User: The target is the bacterial sulfur reduction protein DsrE: MNPQVLFIIEGDPRASAKPAEAVRIAAGVGTWKKTDISVYLRDAGVLALSEYADEFVDEDNYTRYFPIVGGFGRPIYVQKDAALLKEVGDSPLKFEEIDDAQLAVLCAQSKYVLRF

The starting nanobody, numbered sequentially along its chain, is: EVQLLESGGGEVQPGGSLRLSCAASGFTFEDSLMSWYRQAPGKQREWVSVIGLGDFTAYAESVKGRFTISRDNAKNTLYLQMSSLRAEDTAVYYCAKENYLKSPGPDYWGQGTLVTVKP

The predicted pose of the binder on its target:
């Protein structure tokens, strides 16, 4: 069984390079056949789903790599009822809202949890 | 030693098609993010497309709908199918292996293959 790596993205993509870094690393690690990855967005990190990324720090990371992440065979997970989710608009990425109990299950199932 | 060798470039009329190939060796091809870049005369090298697992891809807006990136992991070969070619597509095209840990962009490049779309 491949180890599961959970990427938790909570930083604001308009103010921090960390969400872009997370997306890039997730695409690379998830392409490696010996790992499985999941991505969870919360707080301002939900803005990373936005189609209009030109305000983001290191916006090329989203253009280039987020479609790769979206293809790993599971939805991107998003904090249920995140306040900024309404600002996202239409996203080309499949995502699924999950609550804190569901997040706790993901964390427990993951060998590594990385926060950004 | 990582090696990337492009082929398939040439001259083509506007609206025409070409298929570029990149033979890869010296690393585990199937586990790598692979990409195409291009450099037009007098311009900076620019990203064109990237491919991860099989059919999971991304494209620069300028080529979306006209170019298709693909890979054959059994042959360690990356492809770029180009169609509806335009004069602005004239460039040297580079096969590249991405380095996802440090910054966006490749850590290894091929030597390039020239595509010329006649005006």
């Amino acid at each position: 069984m491949n180890p599961q790596v959970l990427f938790i993205i909570e930083g604001d993509p308009r103010a921090s390079a960390k969400p872009a870094e997370a997306v890039r690393i997730a695409a690379g690690v998830g392409t490696w056949k010996k790992t499985d990855i999941s991505v969870y967005l919360r707080d301002a990190g939900v803005l990373a789903l936005s189609e209009y990324a030109d305000e983001f720090v290191d916006e090329d990371n989203y253009t280039r790599y987020f479609p790769i992440v979206g293809g790993f065979g599971r939805p991107i997970y998003v904090q249920k009822d995140a306040a900024l989710l309404k600002e996202v608009g239409d996203s080309p990425l499949k995502f699924e809202e999950i609550d804190d109990a569901q997040l706790a299950v993901l964390c427990a199932q993951s060998k590594y949890v990385l926060r950004f | 030693e990582v090696q990337l060798l492009e082929s398939g470039g040439g001259e083509v009329q506007p609206g025409g098609s070409l298929r570029l190939s990149c033979a890869a060796s010296g690393f585990t091809f199937e586990d790598s993010l692979m990409s195409w870049y291009r450099q037009a005369p007098g311009k900076q090298r620019e990203w064109v497309s990237v491919i991860g697992l099989g059919d999971f891809t991304a494209y620069a807006e300028s080529v979306k709908g006209r170019f298709t990136i693909s890979r054959d992991n059994a042959k360690n070969t990356l492809y770029l199918q180009m169609s509806s070619l335009r004069a602005e597509d004239t460039a040297v095209y580079y096969c590249a292996k991405e380095n996802y840990l440090k910054s966006p962009g490749p850590d290894y490049w091929g030597q390039g293959t020239l595509v010329t779309v006649k005006p």

Advisor: All structures and outcomes here come from computation, not from experiment.

User: Binder D31 in CDR1 lies against target W32 and hydrogen-bonds to it and to the K33 backbone. What's the binding outcome of D31→W?

Advisor: No meaningful shift is predicted. The tryptophan rests on target W32 and K34, so added packing may offset the lost hydrogen bonds. The starting design remains the parent, which changes only when a design beats it.

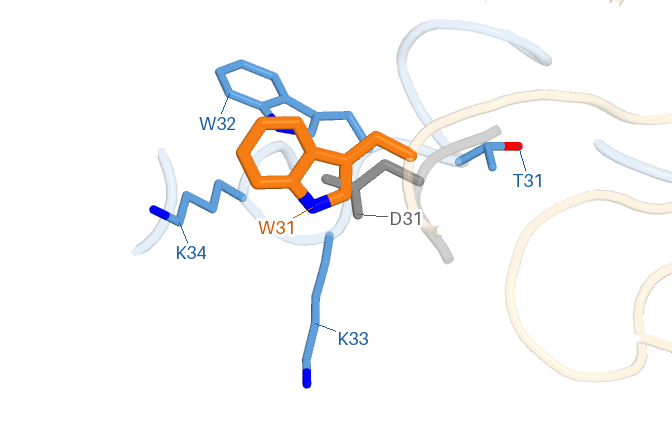
D31→W beside target T31, W32, K33 and K34, with the old side chain gray, the new one orange and target residues blue. Here and below, any dashes link polar atoms that lie close in one sampled model; the discussion ignores those that don't recur across predictions.

User: Binder Y100 in CDR3 contacts target R24, G28 and V29, and its backbone hydrogen-bonds to R24. Can Y100→F out-bind the parent?

Advisor: No, it is predicted to fall short. The design has no reliable pose. The hydroxyl seems to matter, though the parent's contacts don't show why.

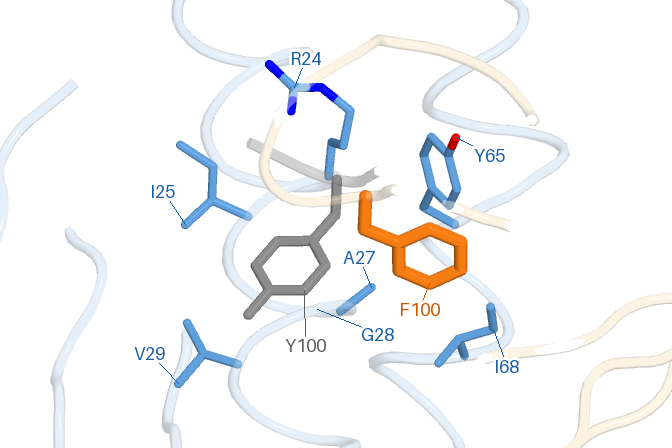
Y100→F among target residues including R24, G28 and V29.

User: Binder S32 grazes target T31, and binder G105 grazes target Y65. Is S32→R/G105→A a stronger binder than the parent?

Advisor: No, it is modelled as weaker, with an uncertain placement. Arginine may sit badly near the target's lysines, or alanine may restrict CDR3, but the two effects can't be separated.

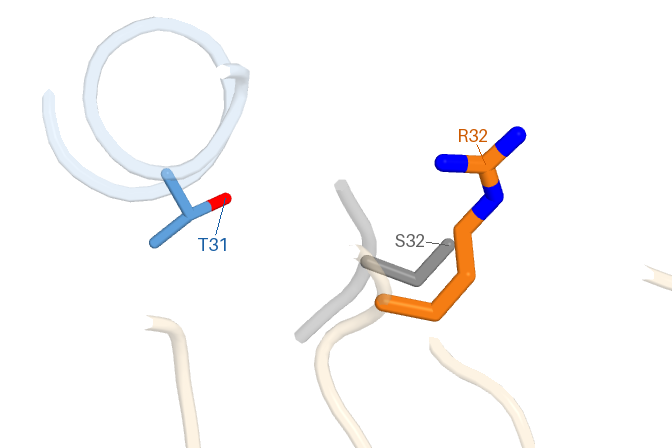
S32→R beside target T31.

User: Is Y100→N, replacing the ring that lies on target R24, G28 and V29, likely to hurt the interaction?

Advisor: Yes, it is expected to hurt. No dependable pose emerges, but a small polar amide probably can't cover this helix surface as a ring does.

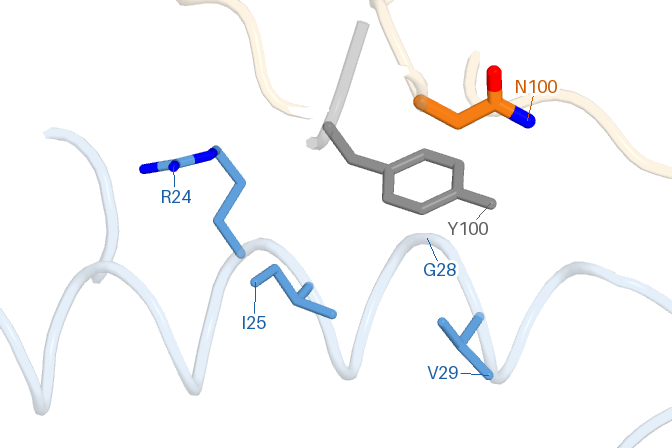
Y100→N laid onto the parent's pose, with target R24, I25, G28 and V29.

User: Binder L101 only brushes target R24. What's the outcome of L101→D?

Advisor: A large reduction in predicted binding, with no trustworthy pose. So faint a contact doesn't explain the loss, though leucine may help shape CDR3.

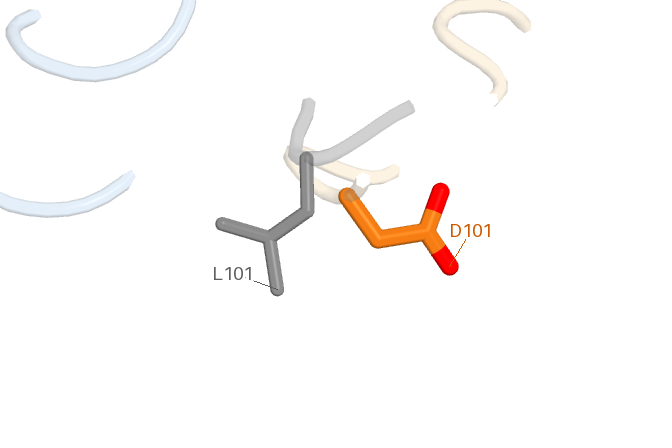
L101→D laid onto the parent's pose, with no target residue close enough to draw.

User: Can D31→V, giving up the aspartate that bonds to target W32 and K33, out-bind the parent?

Advisor: No, it falls short in the prediction, and its placement is unclear. Valine plausibly offers neither aspartate's hydrogen bonds nor tryptophan's broad surface.

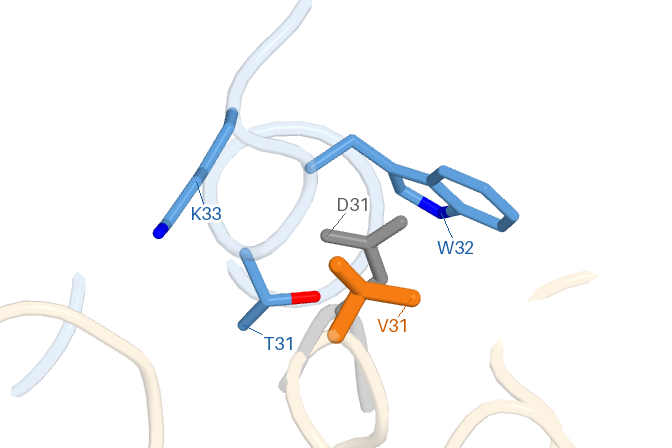
D31→V beside target T31, W32 and K33.

User: Binder S32 hardly reaches target T31, while binder A58 in CDR2 sits against target R64 and P67. Is S32→Y/A58→S stronger than the parent?

Advisor: Yes, it is predicted to be far stronger, and it becomes the parent. S58 keeps the P67 contact and hydrogen-bonds to the backbone of target T63 and R64, while Y32 only skims target T31 and W32. Nearby, binder D31 now bonds to target W32 backbone to backbone, and binder E30 loses its salt bridge to target K33. The serine's small hydroxyl plausibly anchors CDR2, but either edit could contribute.

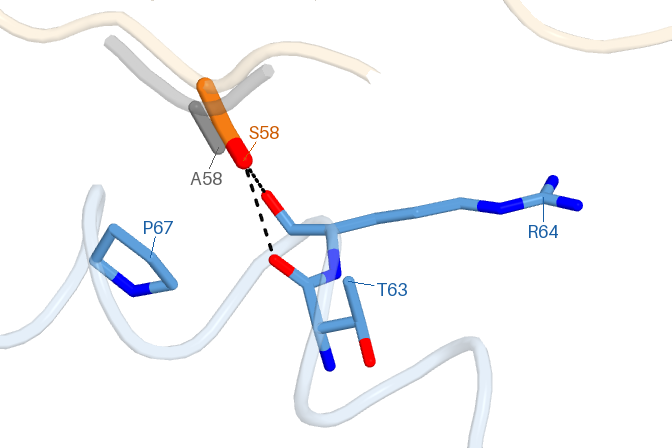
A58→S with target T63, R64 and P67.

User: Binder L53 in CDR2 nestles against target T31, K34 and F72. Is L53→W likely to hurt?

Advisor: No, it is predicted to help, and it is carried forward. Tryptophan keeps those contacts and adds a hydrogen bond to the target's G30 backbone. The indole probably suits this site by pairing a wide packing face with an NH donor.

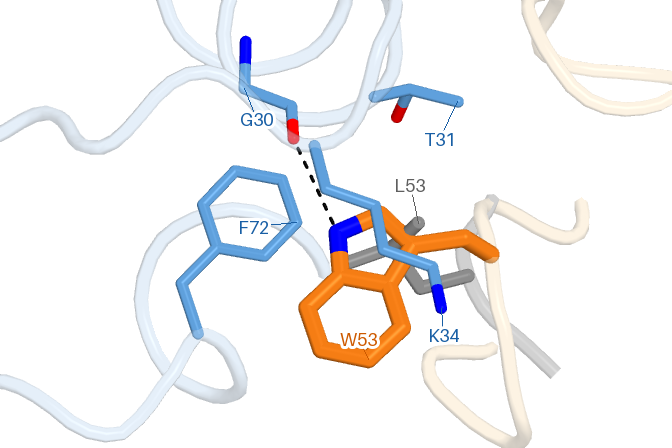
L53→W with target G30, T31, K34 and F72.

User: Binder F56 now leans on target I68, G71 and F72. What's the outcome of F56→I?

Advisor: A predicted improvement, so I56 joins the parent. It meets the same three residues, and binder S58 gains contact with target I68. A compact, branched side chain may fit this nonpolar helix face more snugly than a ring.

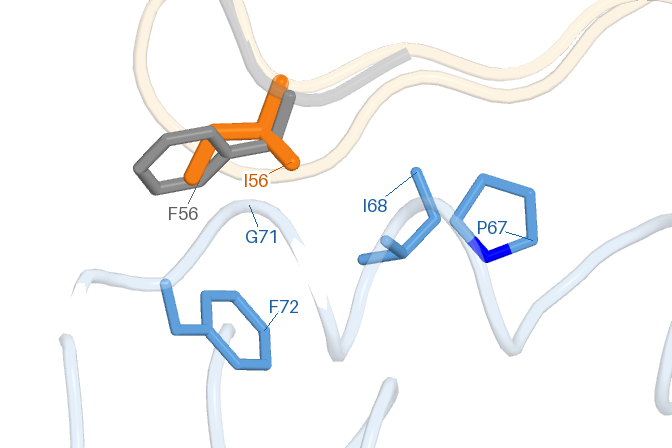
F56→I with target P67, I68, G71 and F72.

User: Binder Y100 covers target G28, V29 and W32, and binder P104 grazes target R24. Can Y100→W/P104→W out-bind the parent?

Advisor: No, the prediction is a tie, and neither edit is kept. W100 lies on target I25, G28 and V29 with its backbone bonded to R24, which W104 scarcely meets. A large ring with a polar group may be an adequate substitute for tyrosine at 100, although the edits could mask each other.

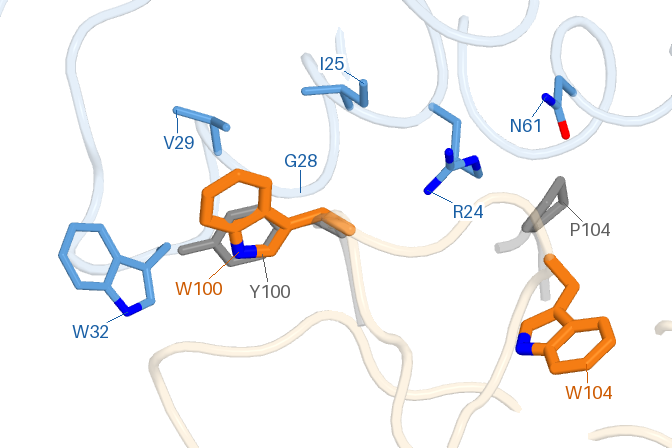
Y100→W/P104→W with target R24, I25, G28, V29, W32 and N61.

User: Binder L33 contacts target A27, G28, T31 and Y65, and binder E98 hydrogen-bonds to that same Y65. Is L33→R/E98→F stronger than the parent?

Advisor: No, it is computed to be far weaker, with no settled pose. Burying a charge in a largely nonpolar patch and removing a hydrogen-bond acceptor could both be costly, and neither edit can be singled out.

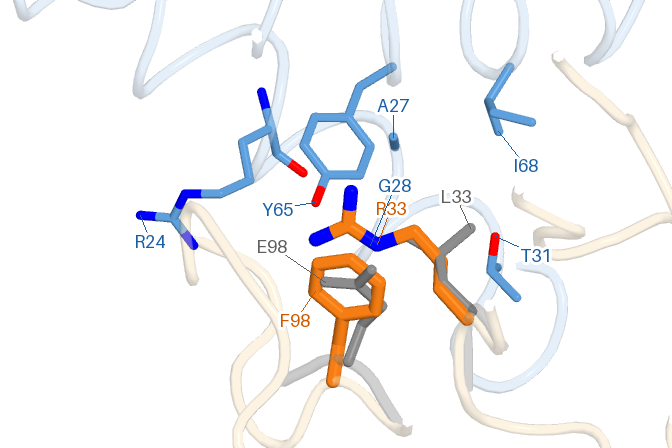
L33→R/E98→F laid onto the parent's pose, with target residues including A27, G28, T31 and Y65.

User: Binder K102 hydrogen-bonds to target R24 through its own backbone. Is K102→R likely to hurt?

Advisor: No, the interaction is expected to stay about the same, and the parent stands. Arginine makes no lasting target contact, which suggests that this side chain contributes little.

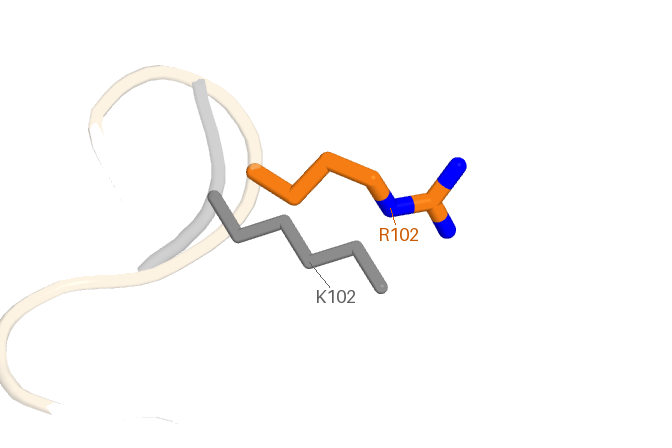
K102→R, with no target residue near enough to show.

User: Binder Y32 lightly touches target T31 and W32. What's the outcome of Y32→N?

Advisor: A reduction in predicted binding. Asparagine brushes only T31. Binder W53 trades its bond to target G30 for a backbone bond to T31, and binder Y100 loses contact with target W32. The tyrosine may therefore work by holding its neighbours in place.

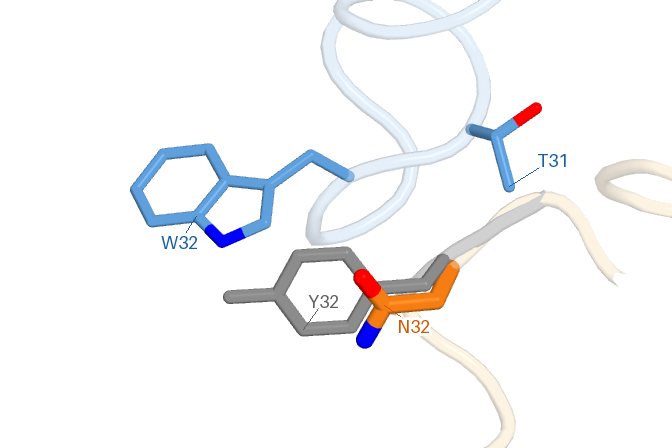
Y32→N beside target T31 and W32.

User: Can K102→E, reversing the charge where the binder's backbone meets target R24, out-bind the parent?

Advisor: No, it is modelled as a tie, so the parent is unchanged. Glutamate finds no steady partner, though binder Y100 gains a hydrogen bond to the target's G28 backbone. Charge at 102 alone seems to matter little.

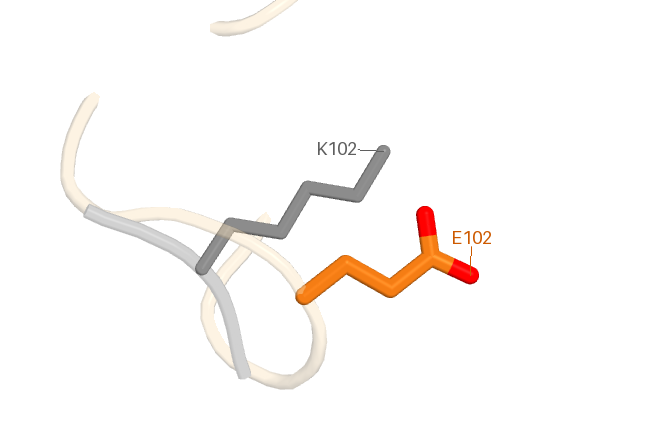
K102→E, with no target residue within drawing range.

User: Binder W53 bonds to target G30 and touches T31, K34 and F72, while binder I56 touches target I68, G71 and F72. Is W53→Y/I56→F stronger than the parent?

Advisor: No, it is predicted to be weaker. Y53 keeps the packing but lacks the G30 bond, and F56 loses I68. Phenylalanine already ranks below isoleucine here, so the tyrosine's share of the loss is uncertain.

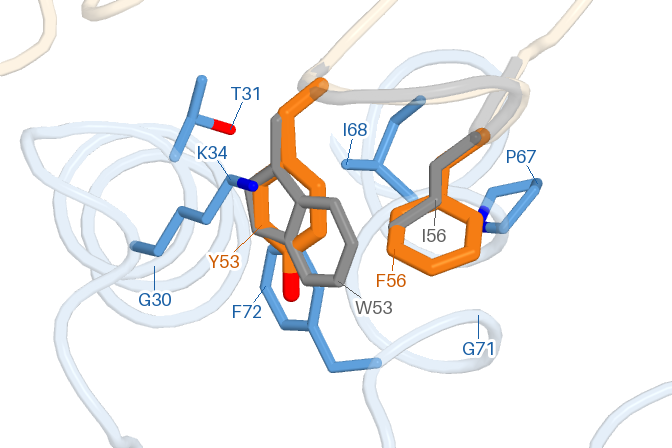
W53→Y/I56→F with target residues including G30, K34, I68 and F72.

User: Binder K102 has its backbone bond to target R24, which binder P104 just grazes. Is K102→E/P104→D likely to hurt?

Advisor: No, it is expected to help, and both edits enter the parent. E102 keeps the backbone bond, D104 sits at the edge of target R64 and Y65, and binder Y100 exchanges target W32 for I25. Since K102→E alone ties, the gain points to D104, by itself or together with E102. Its negative charge may complement the target's nearby arginines, although no salt bridge appears.

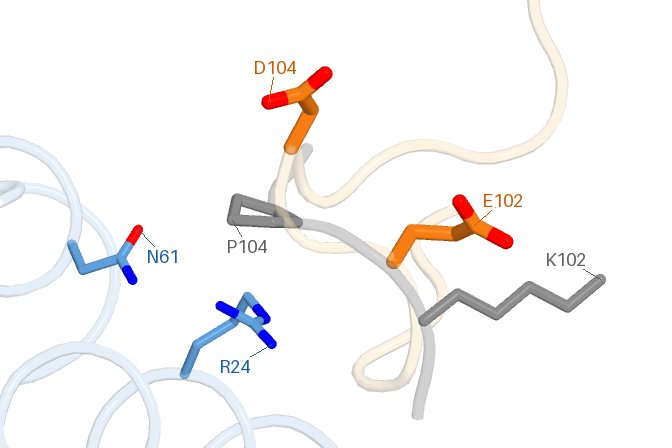
K102→E/P104→D with target R24 and N61.

User: Binder T57 skims target P67 and I68, and binder E102 bonds through its backbone to target R24. What's the outcome of T57→Y/E102→Q?

Advisor: A predicted reduction. Both positions keep their contacts, but binder S58 loses target I68, and binder Y100 loses I25 and its bond to R24. New contacts with target W32, and one from binder N99 to R24, apparently don't compensate. Either edit may be nudging these neighbours out of position.

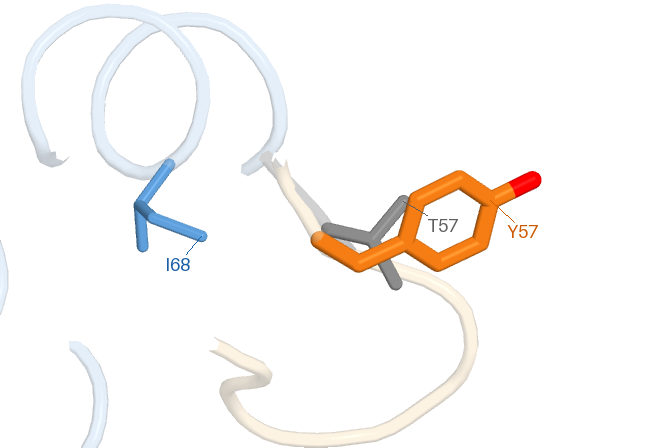
T57→Y beside target I68.

User: Binder G52 just reaches target T31 and I68, and binder D104 just reaches target R64 and Y65. Can G52→H/D104→E out-bind the parent?

Advisor: No, it is predicted to fall far short. H52 presses on target T31 and F72, and E104 comes close to the like charge of target D58. Binder D31 loses its hydrogen bonds to target W32 and K33, although binder E30 regains its salt bridge. Crowding by histidine, repulsion of the longer acid, or both could be responsible.

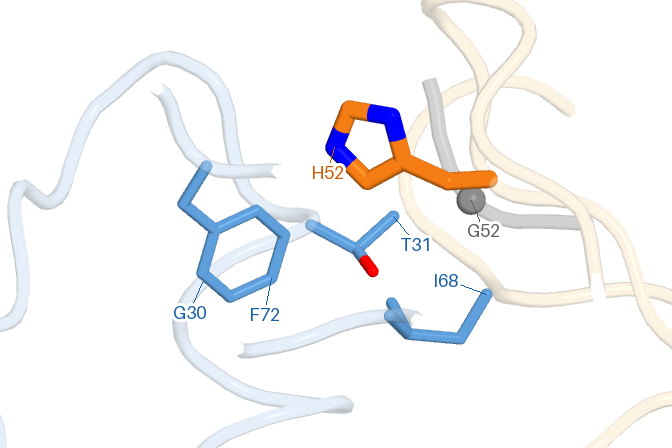
G52→H with target G30, T31, I68 and F72.

User: Which design ranks best overall?

Advisor: The one carrying S32→Y/L53→W/F56→I/A58→S/K102→E/P104→D, which has a confidently modelled interface and is predicted to bind far better than the start: EVQLLESGGGEVQPGGSLRLSCAASGFTFEDYLMSWYRQAPGKQREWVSVIGWGDITSYAESVKGRFTISRDNAKNTLYLQMSSLRAEDTAVYYCAKENYLESDGPDYWGQGTLVTVKP

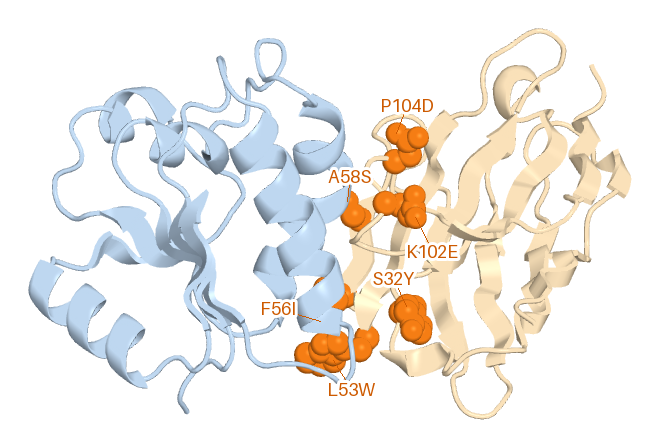
The whole final complex, with the target pale blue, the binder pale orange and side chains that differ from the start as orange spheres.

User: What does this target want from a binder?

Advisor: The predictions favor nonpolar packing on its helices, combined with hydrogen bonds to its backbone. In CDR2, that means tryptophan at 53 to reach target G30, a compact isoleucine at 56 against target I68, G71 and F72, and serine at 58 bonding to target T63 and R64, favored alongside tyrosine at binder 32.

In CDR1, binder D31 holds the target's W32 and K33 loop, and binder L33 covers the patch around target A27 and G28. In CDR3, binder E98 bonds to target Y65, position 100 suits tyrosine or possibly tryptophan, and aspartate is favored at 104 with glutamate at the more tolerant 102. Binder Y37 and W47 meet target R64, and binder V50 meets target I68, though no edit tests them.

The predictions argue against valine at binder 31, asparagine at 32, phenylalanine or asparagine at 100, and especially aspartate at 101. On the evidence of paired edits only, they also disfavor arginine at 33 with phenylalanine at 98, and a bulky residue at 52 with a longer acid at 104.